Interviewer: The target is a helicase associated domain-containing protein from Streptomycetaceae: MAFRSAVSAPAAAGPEVSHAEKEQRNLATAAQFRAREGHLNVPRKHKETLALPDGTTVEVGLGLFITNSRSHCGDIPAARAARLTELGMRWA

The starting binder is a nanobody: EVQLVESGGGLVQAGGSLRLSCAASGSISSIYFMGWYRQAPGKQRVVVASINRKGGTAYSNSVKGRFTISRDNAKNTVYLQMNSLKPEDTAVYYCWLIDGDGDLYWGQGTQVTVSS

Co-folded model of the target and the binder:
């Protein structure tokens, strides 16, 4: 599911959020931040609220996601590298 | 300094195929990612395909099943095999590369035009 609510998970962050779903949420918040701020210089401690299609929300540690992606640049998935680069990520 | 040189673009009829190549040259310490973006007239540059240093690939939904990215590490070259081309694939295709220092490089682009 490209952009699916975590409705299968309980409102209290259910146990069934897959790595793929978590990745999609991280990338969605990166896109949301970029659209709002015009850049992807995200403070390390920043958390971004993501509204899901079912009307619920989740809080995503976007600052940590960006920081960890930069720190592990050579080892992250190709899809993440490509999407973050599209959004203006500075890797150096 | 890294230079990227694209080749293989051109004019092709819908349903046809093209193979793009992008060779990286210069002082290359290592290559973490290579890939392809495209930009249609008046549109933003968007992801087409990417490949990491371990051979893991990713594709946009619009090209999955039709395009294949591959990499020749000995030649520092990435390829994009484009099959079943559609008029909406018409764009300038840009090679990109992220090296081991985290530096991002772009090619000059190669035009792909798909006529119906």
């Amino acid at each position: 599911m490209a952009f699916r609510s975590a409705v299968s998970a309980p409102a209290a962050a259910g146990p069934e959020v897959s790595h793929a779903e978590k990745e999609q949420r991280n990338l969605a918040t990166a896109a949301q931040f970029r659209a709002r701020e015009g850049h992807l210089n995200v403070p390390r401690k920043h958390k971004e609220t993501l509204a899901l299609p079912d009307g619920t929300t989740v809080e995503v540690g976007l600052g940590l996601f960006i920081t960890n992606s930069r720190s592990h640049c050579g080892d992250i998935p190709a899809a993440r590298a490509a999407r973050l680069t599209e959004l203006g990520m500075r890797w150096a | 300094e890294v230079q990227l040189v694209e080749s293989g673009g051109g004019l092709v009829q819908a349903g046809g195929s093209l193979r793009l190549s992008c060779a990286a040259s210069g002082s290359i310490s290592s290559i973490y990612f290579m890939g392809w973006y495209r930009q249609a007239p008046g549109k933003q540059r968007v992801v087409v395909a990417s490949i990491n240093r371990k051979g893991g690939t990713a594709y946009s939904n619009s090209v999955k099943g039709r395009f294949t990215i591959s990499r020749d590490n000995a030649k520092n070259t990435v390829y994009l095999q484009m099959n079943s081309l559609k008029p909406e694939d018409t764009a300038v295709y840009y090679c990109w590369l992220i090296d081991g220092d985290g530096d991002l490089y772009w090619g000059q682009g190669t035009q792909v035009t798909v006529s119906s």

How does it sit?

Designer: Everything here, structures and binding outcomes alike, is computed rather than measured. Numbering runs sequentially along each chain. The nanobody covers the target's C73–P77 loop, the following helix through E86, and W91 near the chain's end. Its CDR1 and CDR2 meet the loop and the start of the helix, its framework lies further along the helix, and CDR3 reaches the helix and W91. Each variant is compared with the parent, the best design so far.

Interviewer: Take F to S at position 33 in CDR1, with S to D at 50 in CDR2. F33 packs against the target's I76, A78 and A81, while S50 touches A78 and hydrogen-bonds to its backbone. Is this variant predicted to bind less well?

Designer: Yes, far less well, with no reliable pose. Losing a ring and adding a charge could each hurt on this nonpolar patch.

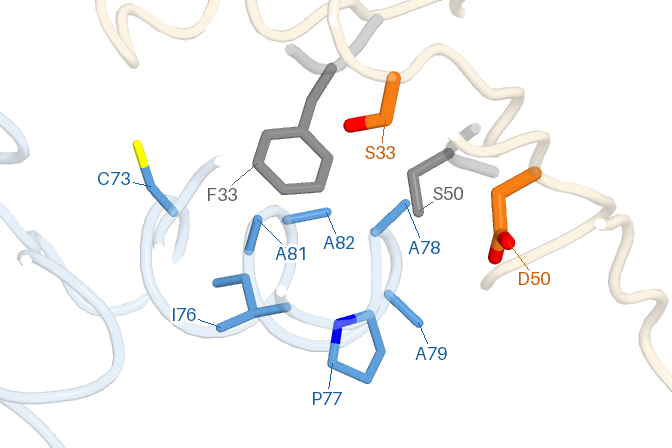
F to S at 33 and S to D at 50 near I76, A78 and A81, with old side chains gray, new ones orange and target residues blue. Dashes in these pictures mark polar contacts in a single prediction; some don't hold up in repeat predictions, and the text doesn't count them.

Interviewer: With only S to D at 50, beside the target's A78, is it still expected to hold on as well?

Designer: No, far less well, and again no pose is dependable. Aspartate alone is enough, probably because it forces a charge against alanines.

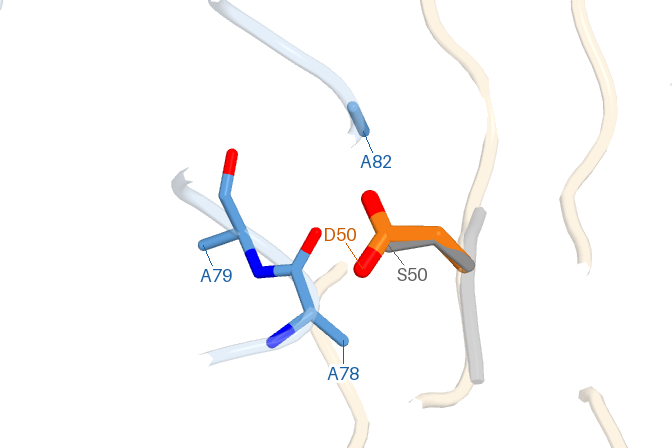
S to D at 50, laid onto the parent's pose, near A78, A79 and A82.

Interviewer: Consider Y to N at 32 and N to S at 52. Y32 rests on the target's C73 and G74; N52 grazes I76 and A78. Is predicted binding gained or reduced?

Designer: Neither; it's about the same, so the parent stays. N32 keeps the G74 contact and S52 brushes A78, which apparently suffices.

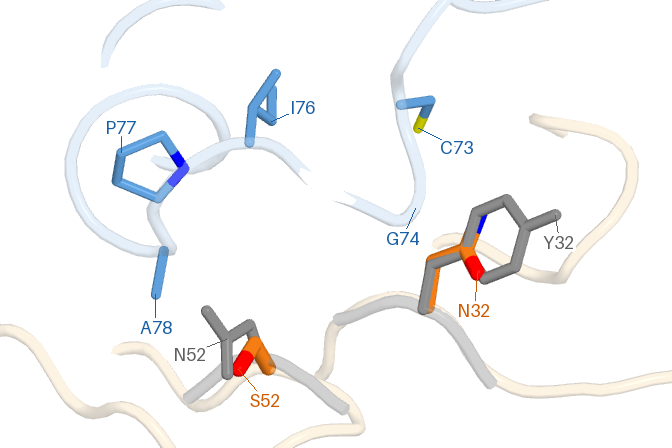
Y to N at 32 and N to S at 52 near C73, G74, I76 and A78.

Interviewer: Now F to G at 33, on the target's I76, A78 and A81, with K to E at 54, which skims its D75. Is modelled binding weaker?

Designer: Yes, much weaker, with no trustworthy pose. Glycine could leave a cavity and glutamate could repel D75, but I can't separate the two.

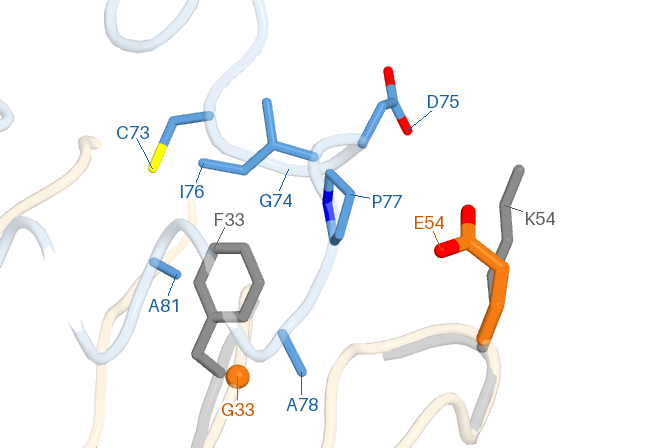
F to G at 33 and K to E at 54, laid onto the parent's pose, near D75, I76 and A81.

Interviewer: Y to G at 32 changes the residue over the target's C73 and G74. Does the predicted hold stay as good?

Designer: No, it's weaker, and the pose is uncertain. Since asparagine was tolerated, this position may need some side chain, to cover G74 or restrain CDR1, without needing a ring.

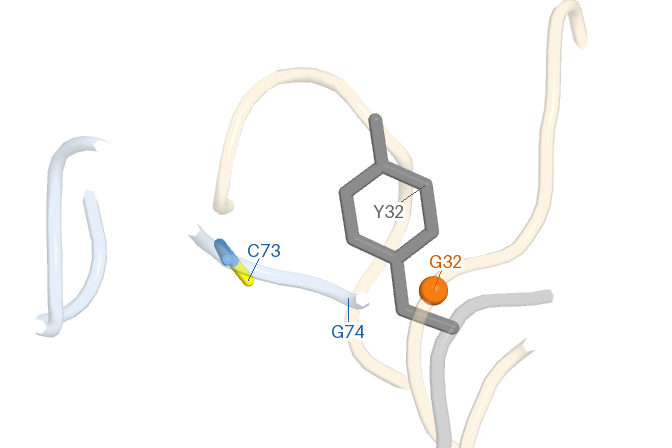
Y to G at 32 beside C73 and G74.

Interviewer: R53 lies against the target's G74, hydrogen-bonds to its backbone and forms a salt bridge with D75. Is computed binding gained or reduced with R to M at 53?

Designer: Reduced, with no clear placement. Methionine is long but uncharged, so arginine's polar tip probably matters.

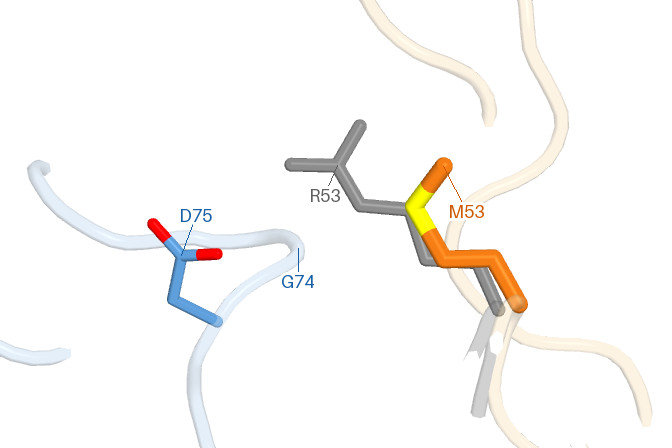
R to M at 53 beside G74 and D75.

Interviewer: In CDR3, take I to H at 98 and D to F at 103. I98 packs against the target's W91; D103 grazes A92. Is the variant predicted to bind less well?

Designer: Yes, far less well, without a reliable pose. Histidine may be too polar for W91, or phenylalanine may disturb CDR3.

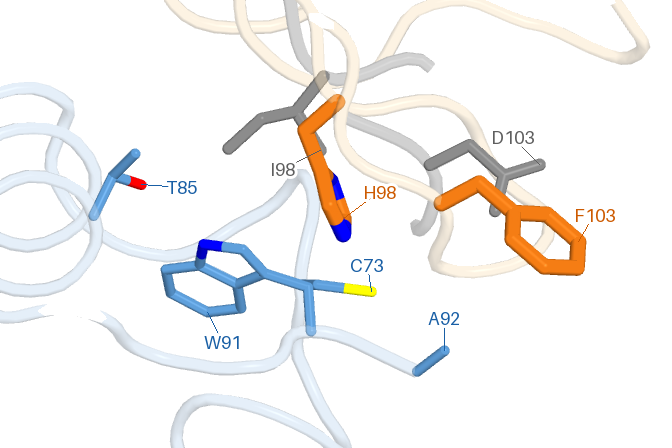
I to H at 98 and D to F at 103 near W91 and A92.

Interviewer: With F to Y at 33, against the target's I76, A78 and A81, is it expected to hold on as well?

Designer: Yes, and even better, so this becomes the parent. Y33 packs against C73, G74, A78 and A81, and hydrogen-bonds to the backbone of G74 and I76. The ring likely still covers the alanines while its hydroxyl secures the loop.

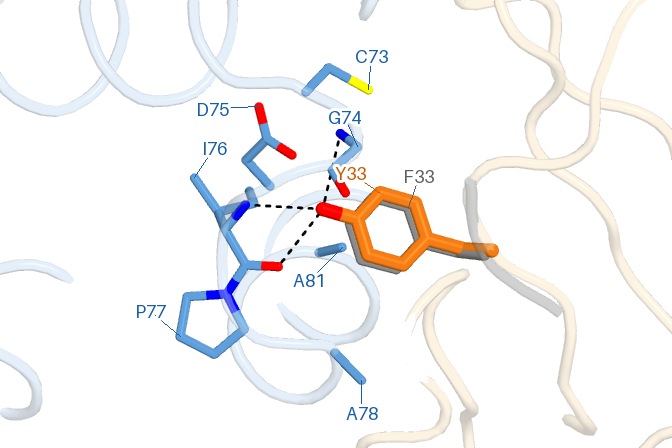
F to Y at 33 among G74, I76, A78 and A81.

Interviewer: K54 just reaches the target's D75. Is predicted binding gained or reduced with K to R at 54?

Designer: Neither; it's essentially unchanged, and lysine stays. The arginine finds no lasting contact here.

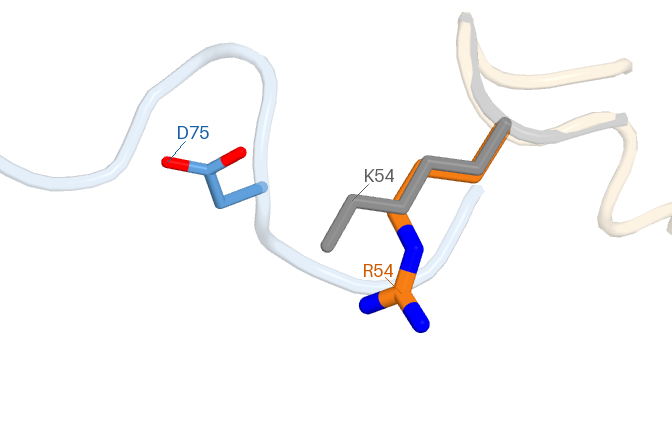
K to R at 54 near D75.

Interviewer: L104, in CDR3, rests on the target's T85. Does L to T at 104 weaken modelled binding?

Designer: No, it binds far better and becomes the parent. T104 only brushes W91, but other binder residues gain packing: Y37 on A82, V46 on E86 and W96 on A81. Y37 loses its hydrogen bond to E86, V47 its packing there, and A58 its contact with A78. Perhaps the smaller side chain lets the helix settle more comfortably against the framework.

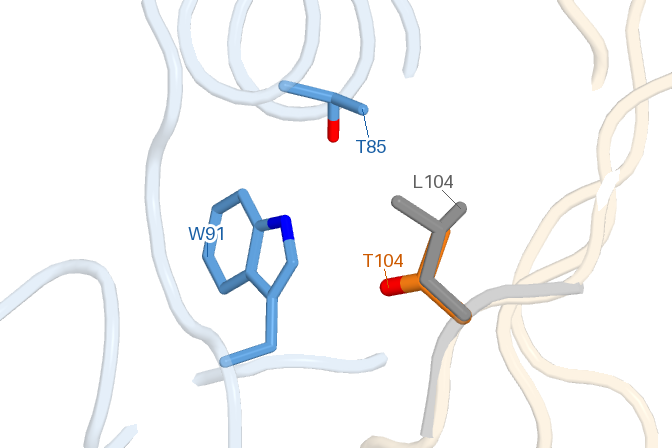
L to T at 104 near T85 and W91.

Interviewer: Consider Y to V at 33 with A to L at 58. Y33 spans the target's loop and helix, now hydrogen-bonding to D75's backbone too, and A58 touches A79. Is the predicted hold maintained?

Designer: No, it's far weaker, with no dependable pose. Valine cannot supply those hydrogen bonds, and leucine might crowd A79; either could be responsible.

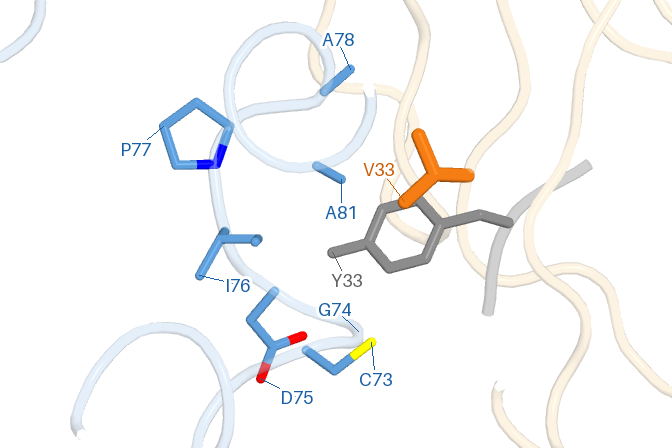
Y to V at 33, from the variant also carrying A to L at 58, near G74, I76 and A78.

Interviewer: D101, in CDR3, hardly reaches the target's A92. Is computed binding gained or reduced with D to W at 101?

Designer: Greatly reduced. W101 also only grazes A92, and the binder's A58 regains A78. The contacts don't explain the drop.

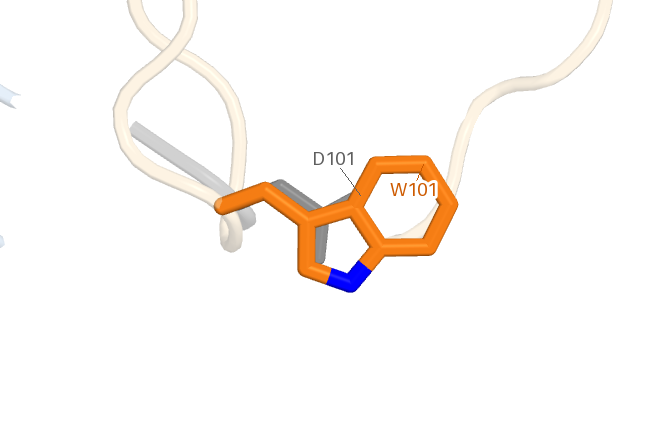
D to W at 101, with no target residue close enough to draw.

Interviewer: Now N to S at 52 with K to R at 54. N52 skims the target's I76 and A78, and K54 has no stable partner in this parent. Is binding predicted to be weaker?

Designer: No, it's stronger, and both changes carry forward. S52 brushes A78, while R54 forms a salt bridge with D75. Serine may give the arginine room, but neither change is tested alone on this parent, so the credit stays with the pair.

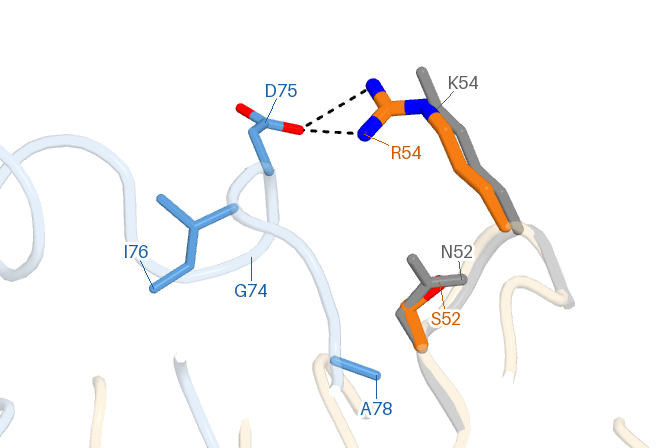
N to S at 52 and K to R at 54 near D75, I76 and A78.

Interviewer: Y33 hydrogen-bonds to the target's loop and covers A78 and A81. With Y to I at 33, is it expected to hold on as well?

Designer: No, far less well, and the pose is unreliable. Nonpolar bulk seems insufficient without the ring's shape and reach.

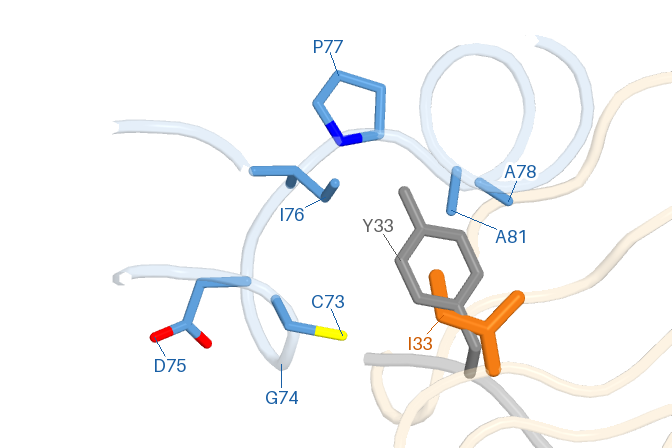
Y to I at 33 near G74, I76, A78 and A81.

Interviewer: I98 sits against the target's W91. Is predicted binding gained or reduced with I to L at 98?

Designer: Neither; it's about level, and isoleucine stays. L98 keeps W91 and adds C73, while the binder's Y33 loses C73 and Y37 loses T85. That looks like an even trade.

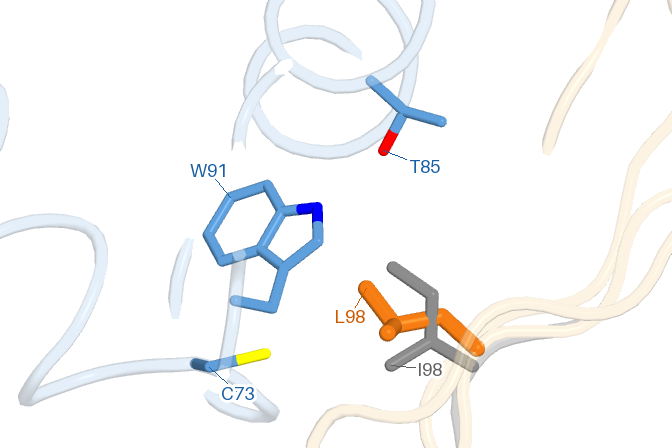
I to L at 98 near C73 and W91.

Interviewer: Take S to R at 52 with D to N at 103. They lightly touch the target's A78 and A92, respectively. Does the modelled variant bind less well?

Designer: Yes, less well. R52 forms a salt bridge with D75 and hydrogen-bonds to the backbone of G74 and D75, but R53 loses its contacts with both. The arginines may compete for one site, though N103, still grazing A92, could contribute.

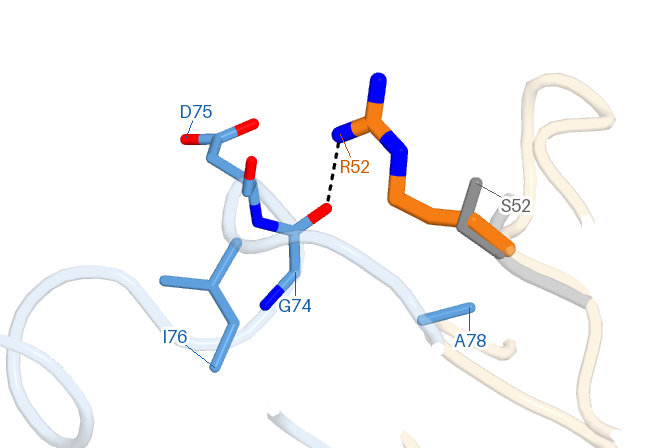
S to R at 52, from the variant also carrying D to N at 103, near G74 and D75.

Interviewer: Consider Y to V at 32 with R to G at 54. Y32 covers the target's C73 and G74, and R54 pairs with D75. Does the predicted hold stay as good?

Designer: No, it's far weaker. The pose shifts, neither new residue keeps a steady contact, and R53 lets go of G74 and D75. Together the changes seem to release the target's loop.

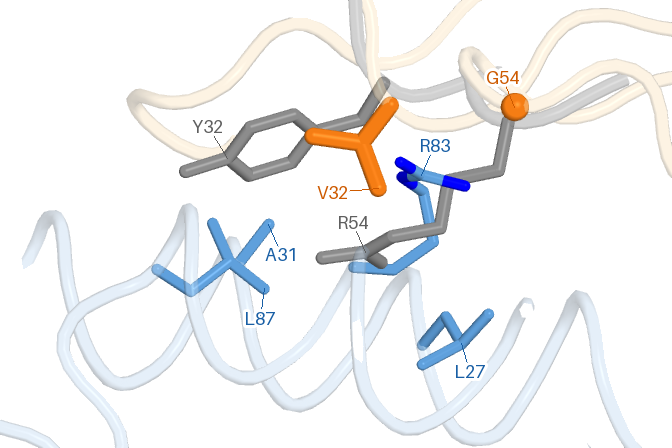
Y to V at 32 and R to G at 54, with the parent laid onto the variant's pose, near the target's L27, A31, R83 and L87.

Interviewer: Y33 lies between the target's loop backbone and helix alanines. Is computed binding gained or reduced with Y to D at 33?

Designer: Sharply reduced, with no trustworthy pose. Aspartate is probably too short, and its charge ill suited to alanines and backbone carbonyls.

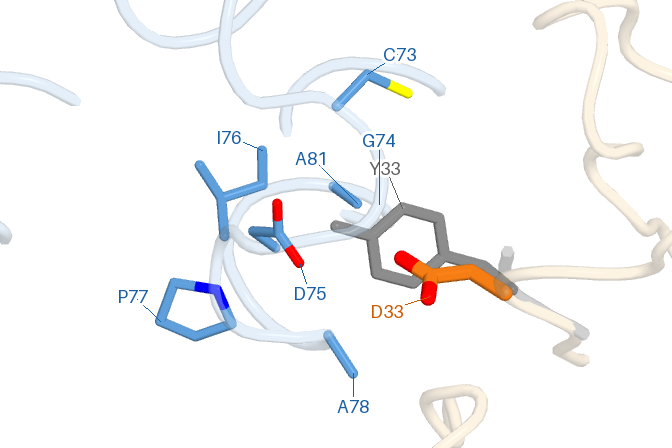
Y to D at 33, laid onto the parent's pose, near G74, I76, A78 and A81.

Interviewer: Which design comes out best?

Designer: The one with F to Y at 33, N to S at 52, K to R at 54 and L to T at 104. It has a confidently modelled interface and is predicted to bind far better than the start: EVQLVESGGGLVQAGGSLRLSCAASGSISSIYYMGWYRQAPGKQRVVVASISRRGGTAYSNSVKGRFTISRDNAKNTVYLQMNSLKPEDTAVYYCWLIDGDGDTYWGQGTQVTVSS

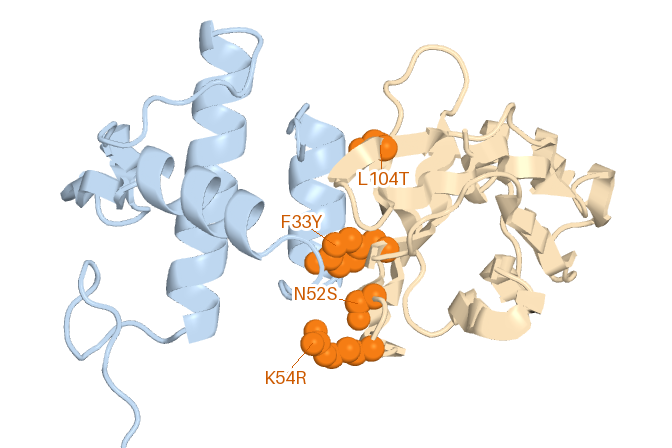
The final complex, with the target pale blue, the binder pale orange and side chains that differ from the start as orange spheres.

Interviewer: What does this target want from a binder?

Designer: The predictions favor an aromatic ring at binder position 33, preferably tyrosine, covering the target's A78 and A81 and hydrogen-bonding to its loop backbone. They favor arginines at 53 and 54 for D75, alongside serine at 52, and a small, neutral serine at 50 against A78. Position 98 suits isoleucine or leucine against W91, and 104 prefers threonine to leucine. Y37, V46, V47, W96 and W106 line the helix in the model, though none is varied.

The predictions argue against aspartate at 33 or 50, a nonaromatic residue at 33, glycine at 32, losing the charge at 53, tryptophan at 101 and, less certainly, a competing arginine at 52.